# Designing a minibinder for a STAS/SEC14 domain-containing protein

The target is a STAS/SEC14 domain-containing protein from Alphaproteobacteria.

Target sequence: MNLRLQPVQVATGSDDQESQLVFHEGFLVAVLVRLSDEHGADIGKWFLEAGFGRVDDPNPPIFADLDEAQAWITSQLA

Starting binder sequence: MSEKEALEELAKIAIAAVVLVQNPEDEELRENIRAMLEEFGRKYGGQEYVERLREIVENVDDVEEAIEILKEIRRAAREAS

All structures and effects on binding described here are computed, and none has been tested by experiment.

## The helices facing target residues E49 to D56

In the starting design, our first parent, binder E9 on helix 1 lies near another negative charge, target D56. Is the E9Y variant predicted to bind more strongly? No, it appears comparable, and the parent stays. The tyrosine rests against target F52 and D56 and hydrogen-bonds to the backbone of target G53. Meanwhile, binder K12 loses its hydrogen bond to target G51, and binder Q22 and N23 lose their packing with target V10 and V8, respectively. The gains and losses may cancel.

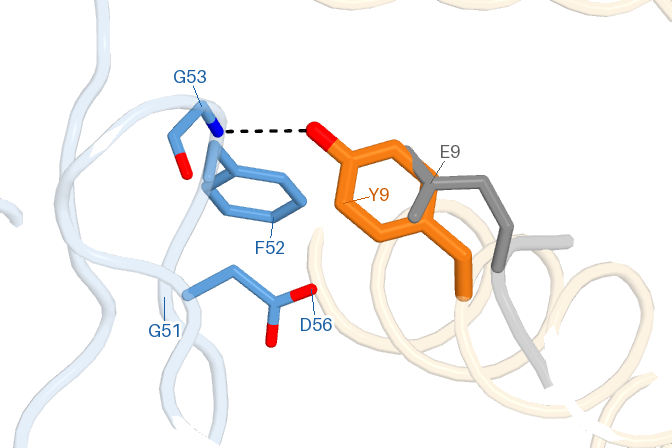
E9Y beside target F52, G53 and D56, with the old side chain in gray, the new one in orange and target residues in blue. Only one of the repeated predictions is pictured each time, with dashes for its possible hydrogen bonds; only those that persist from model to model count as bonds in the text.

Binder R74, on helix 4, forms a salt bridge with target E49. True or false: R74Q would outperform the parent in predicted binding. False, it would fall far short. The variant has no reliable placement on the target. Glutamine is polar but uncharged, which suggests that the charge pairing matters here.

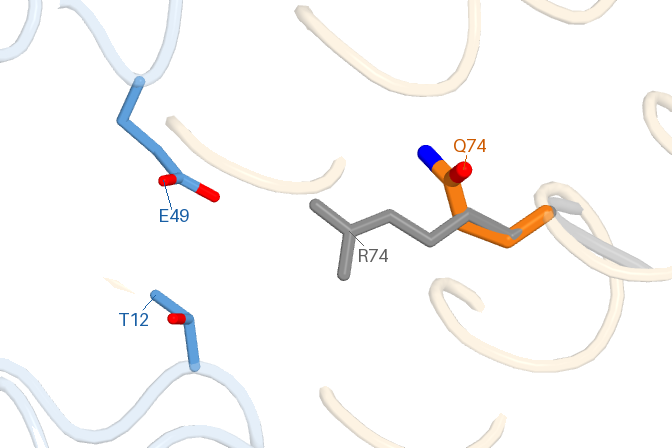
R74Q overlaid on the parent's pose, with target T12 and E49.

On helix 2, binder M36 lies against target L28 and F52. Assume M36R is introduced. Is binding predicted to drop? Yes, steeply, and the modeled complex becomes uncertain. Arginine brings a charge to a hydrophobic patch, where it would probably give up water without finding a partner.

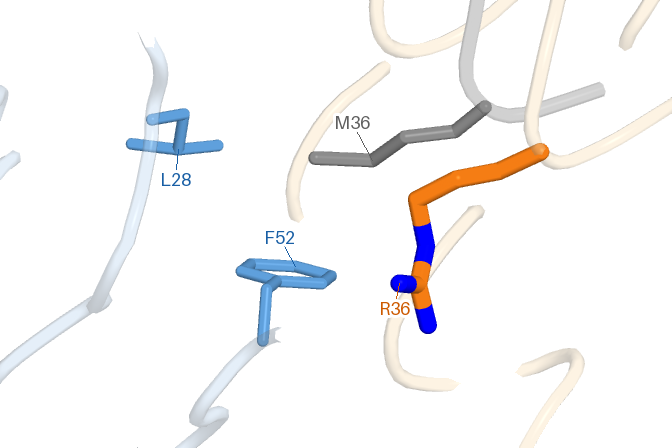
M36R with target L28 and F52.

Binder I15, on helix 1, touches target E49 and A50. Is I15K expected to be deleterious to binding? Yes, it is predicted to bind more weakly. Lysine still touches target E49, but forms no salt bridge and loses the contact with target A50. A nearby opposite charge apparently does not make up for isoleucine's nonpolar packing.

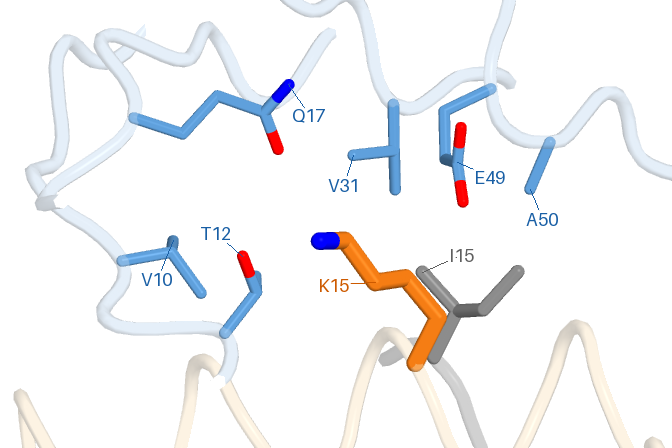
I15K among target residues including V10, T12, E49 and A50.

A turn away, binder K12 lies along target A50 and F52, hydrogen-bonds to the backbone of target G51 and forms a salt bridge with target D56. Is K12I predicted to bind more strongly? No, it appears to bind much more weakly. No dependable bound arrangement emerges. Isoleucine offers a nonpolar surface, but the site probably also needs lysine's reach and charged tip.

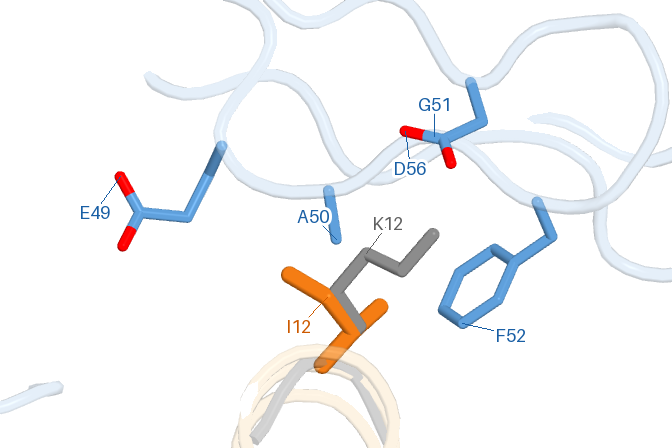
K12I overlaid on the parent's pose, near target A50, G51, F52 and D56.

## Packing around target T12, L21 and F52

Binder I67, on helix 4, only grazes target A11. True or false: I67L would outperform the parent in modeled binding. False, the two would roughly tie, so the mutation is not kept. Leucine settles against target T12, but this exchange of similar side chains seems to add little.

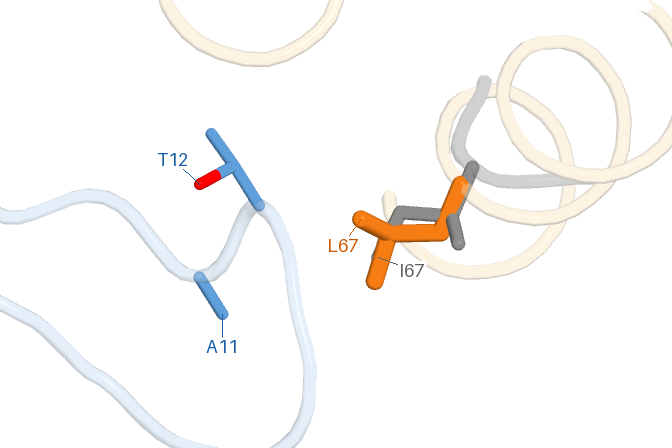
I67L with target A11 and T12.

Return to binder M36 and its contacts with target L28 and F52, and suppose M36F is introduced. Is binding predicted to drop? Yes, by a large margin. The binder can no longer be placed with confidence, even though phenylalanine is hydrophobic. Taken with M36R, this suggests that the patch favors a side chain that is both nonpolar and slender or flexible.

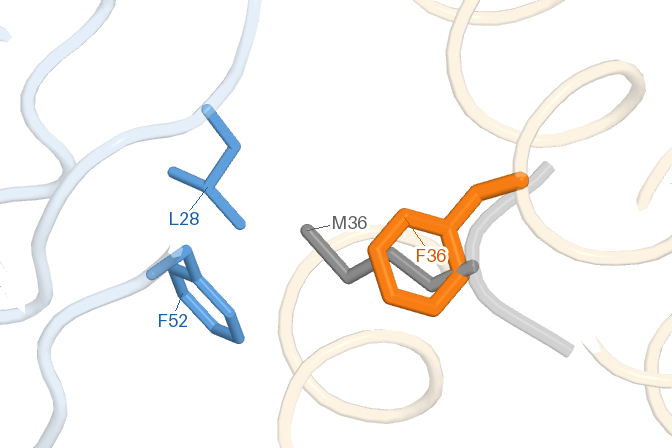
M36F with target L28 and F52.

Binder V18, on helix 1, sits against target T12. Is V18L deleterious to predicted binding? Yes, severely. Although leucine is larger, it keeps no consistent contact with the target. Valine branches close to the backbone, and that compact shape may fit where the longer leucine cannot.

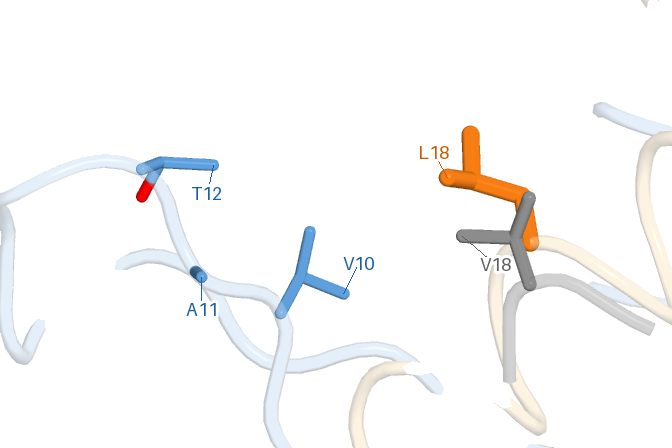
V18L with target V10, A11 and T12.

K12H replaces the binder lysine that spans target A50, G51 and F52 and pairs with target D56. Is this variant predicted to bind more strongly? No, it appears far weaker, with no well-defined binding position. Histidine can form hydrogen bonds, but it is shorter and mostly uncharged at neutral pH, so it may share isoleucine's shortcomings.

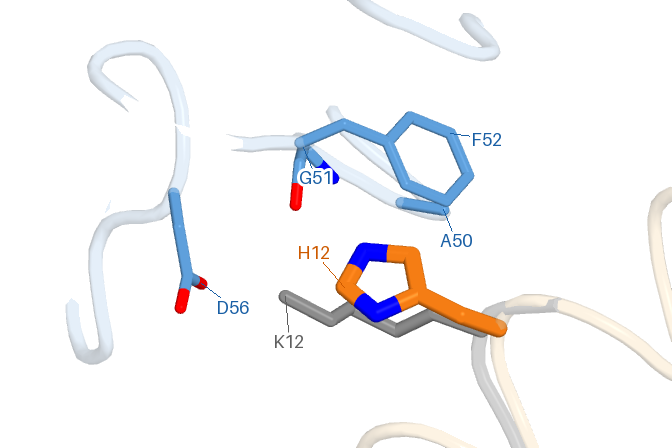
K12H overlaid on the parent's pose, with target A50, G51, F52 and D56.

Binder L29, on helix 2, meets target L21. True or false: L29F would be expected to bind better than the parent. False, it would do much worse. How this variant sits on the target is uncertain. A broad, rigid ring may be too bulky for a contact between leucines.

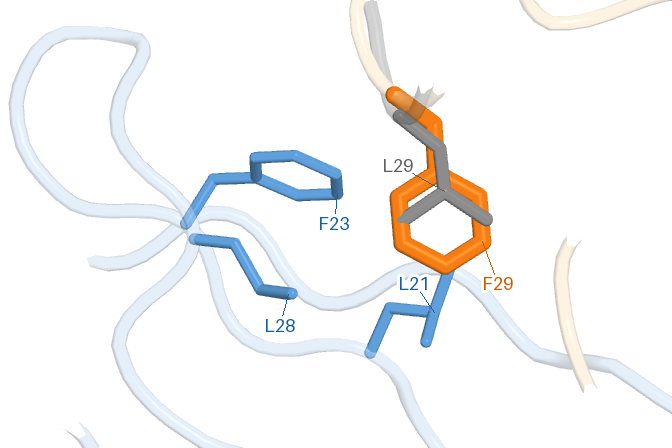
L29F with target L21, F23 and L28.

Binder L70, on helix 4, makes only glancing contact with target T12. If L70Y is introduced, is binding predicted to drop? Yes, sharply. No convincing complex forms in the prediction. Tyrosine might crowd the interface or disturb the binder's own helix packing, though the slight original contact does not settle the cause.

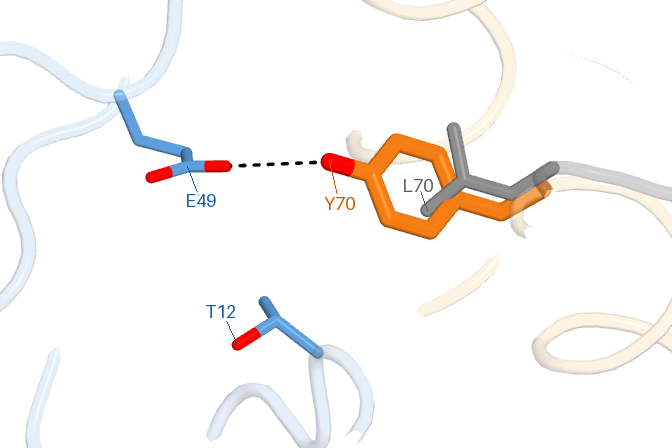
L70Y with target T12 and E49.

## The binder's loop and helix 1

Binder D26, in the loop between helices 1 and 2, hydrogen-bonds to target Q6. Is D26F deleterious to predicted binding? No, it is advantageous, and this variant becomes the parent. Phenylalanine gives up the hydrogen bond and lies against Q6 and V8 on a target strand. Covering that surface is probably worth more than a polar contact that must compete with water.

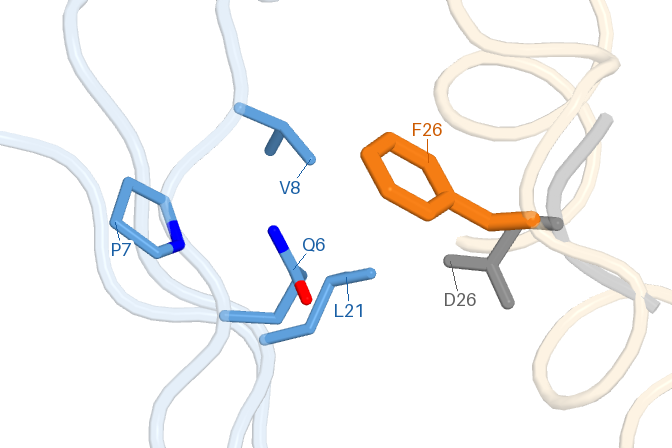
D26F with target Q6, P7, V8 and L21.

In the parent carrying D26F, binder E9 has no consistent target contact. Is adding E9Y predicted to strengthen binding? Yes, it appears to bind more strongly, and E9Y/D26F becomes the parent. The tyrosine again meets target F52 and D56 and hydrogen-bonds to the backbone of target G53. Binder I15 loses contact with target A50, but this time binder Q22 and N23 keep their packing. That smaller cost may explain why a previously neutral mutation now helps.

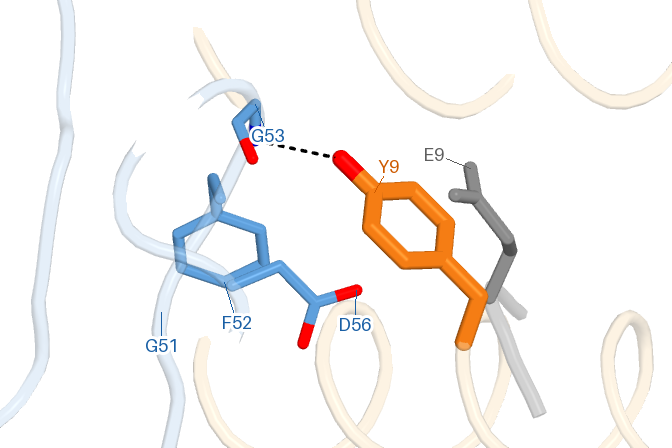
E9Y in the D26F background, with target G51, F52, G53 and D56.

In this parent, binder K12 still lies along target A50 and F52 and pairs with target D56. True or false: K12N would improve predicted binding. False, it would weaken it greatly, leaving the binder's placement unresolved. Asparagine, histidine and isoleucine all lack lysine's length and dependable positive charge, which points to one or both as the requirement.

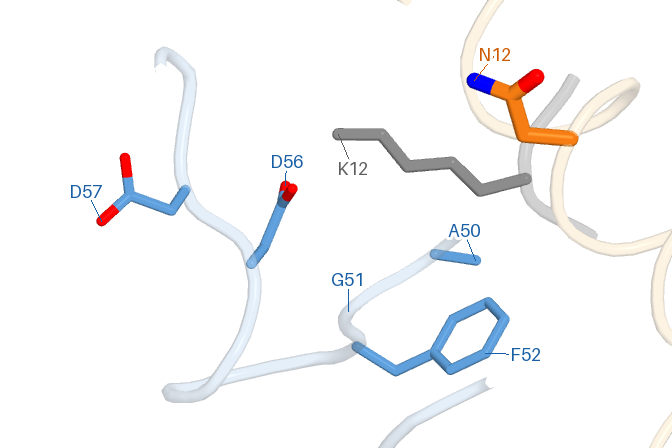
K12N overlaid on the parent's pose, near target A50, F52, D56 and D57.

## In and around the binder's contact face

Binder E8, on helix 1, makes no lasting contact with the target. Assume E8R reverses its charge. Is binding predicted to drop? No, it is predicted to stay about level, and the parent is retained. Arginine finds no steady partner either, so the charge here probably matters little to the interface.

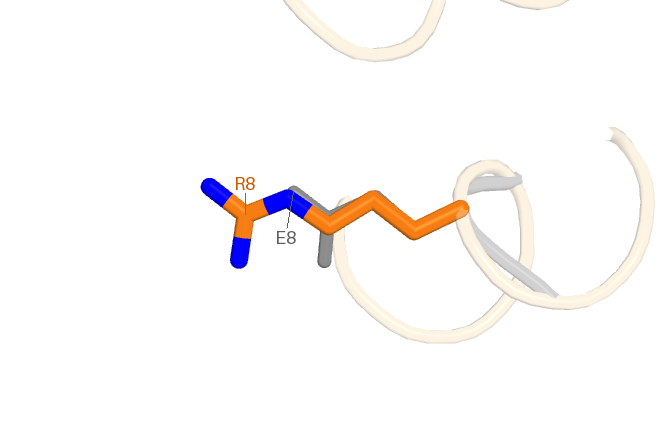
E8R, with no target residue near enough to be drawn.

Binder E79, near the end of helix 4, also has no regular target partner. Is E79A deleterious to predicted binding? No, it is essentially neutral, and it is not carried forward. Alanine suits a helix and likewise stays off the target, which presumably leaves the interface undisturbed.

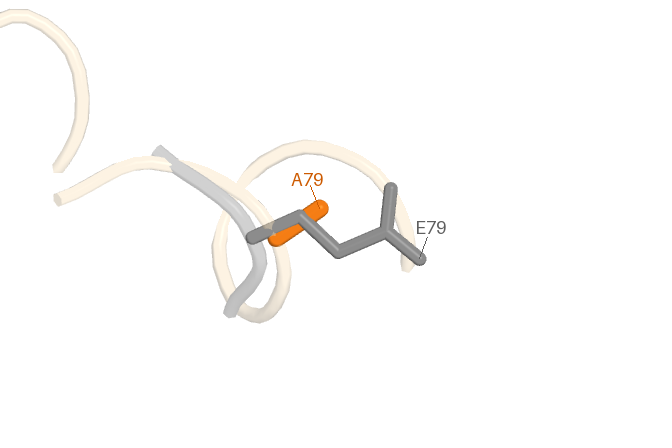
E79A, with no target residue close enough to show.

In the binder's loop, N23 touches target V8 and hydrogen-bonds to the backbone of target Q9. Is N23H predicted to bind more strongly? No, it appears comparable, so the parent keeps asparagine. Histidine preserves these interactions, and binder F26 gains contact with target L21. Either side chain seems able to do the job, and the added packing brings no clear benefit.

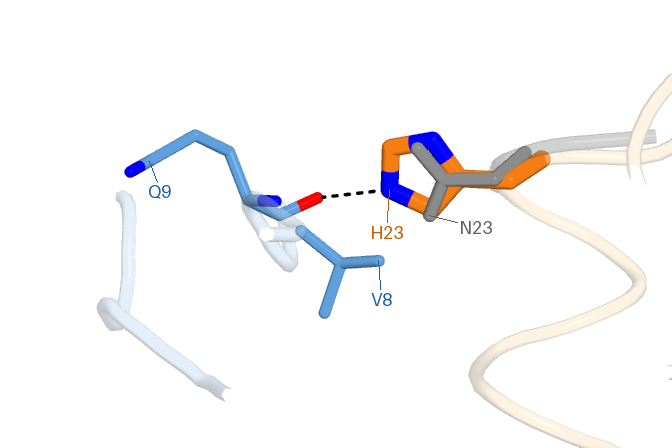
N23H with target V8 and Q9.

S81, the binder's C-terminal residue, has no stable contact with the target. True or false: S81N would outperform the parent in predicted binding. False, they would be about even, and the parent stands. Asparagine does not engage the target either. Binder M36 loses its contact with target L28, a change elsewhere that the contacts do not explain.

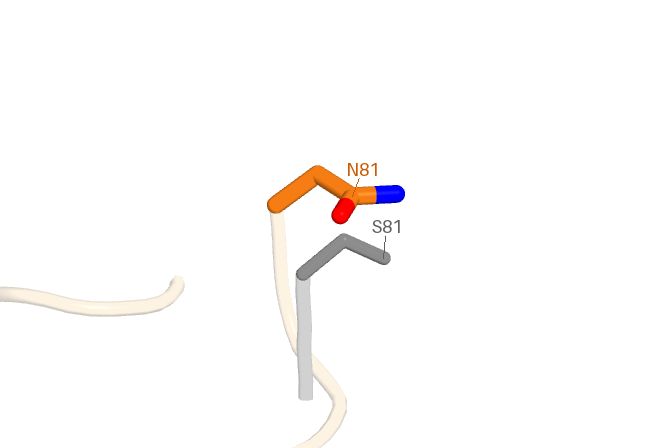
S81N, with no target residue within drawing range.

Binder A16, on helix 1, lightly brushes target L28 and F52. Suppose A16I is introduced. Is binding predicted to drop? Yes, heavily. Isoleucine does press against those hydrophobic residues, but binder Y9 loses its hydrogen bond to target G53 and its packing with target D56, while binder Q22 comes away from target V10. The larger side chain may act as a wedge, disturbing contacts on either side of it along the helix.

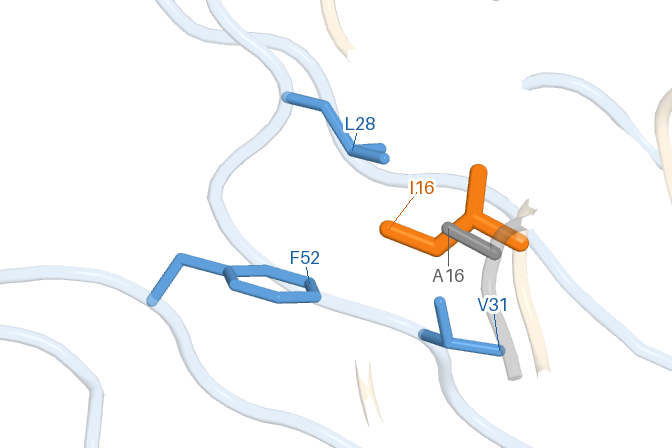
A16I with target L28, V31 and F52.

## What this target wants from a binder

The best design overall is E9Y/D26F. It is predicted to bind better than the starting design, and its interface is modeled with confidence.

Final binder sequence: MSEKEALEYLAKIAIAAVVLVQNPEFEELRENIRAMLEEFGRKYGGQEYVERLREIVENVDDVEEAIEILKEIRRAAREAS

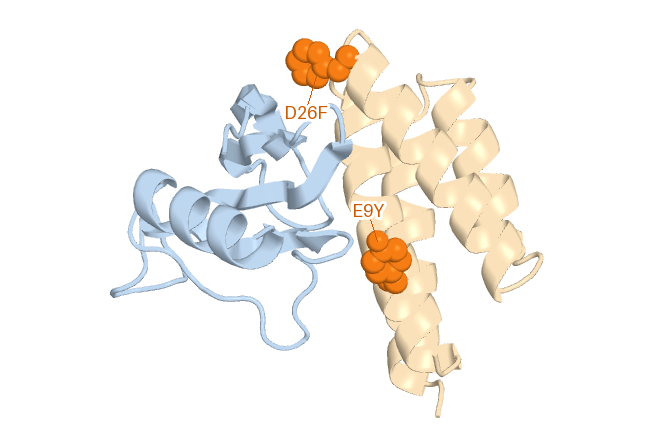
The final complex, with the target in pale blue, the binder in pale orange and the side chains introduced by E9Y/D26F as orange spheres.

The predictions favor long, positively charged side chains at binder positions 12 and 74, where lysine pairs with target D56 and arginine with target E49. Every replacement tried at these positions greatly weakens predicted binding. Positive charge is not favored everywhere, however: binder position 15 does better with isoleucine than with lysine, and position 36 far better with methionine than with arginine.

They also favor nonpolar side chains of closely matched size: binder M36 against target L28 and F52, binder L29 against target L21, a small alanine at binder position 16 and a compact valine at 18. Added bulk is disfavored in the variants tried at all these positions and at binder L70, so a light contact is no promise of spare room.

The predicted gains come from aromatic rings at binder positions 9 and 26, both originally acidic. Binder F26 covers target Q6 and V8, while binder Y9 combines packing against target F52 and D56 with a hydrogen bond to the backbone of target G53. The tyrosine helps only once binder F26 is present, so a neutral mutation can be worth revisiting when the parent changes.

The rest of the modeled interface includes binder V19 against target V8, V10 and L21, a salt bridge from binder E28 to target R4, and hydrogen bonds from binder Q22, N23 and N32 to the target's backbone. Of these, only position 23 is varied, and it tolerates histidine, so the case for the others rests on their contacts alone. Overall, the predictions favor keeping the salt bridges and the snug hydrophobic center, and adding aromatic contacts on their flanks.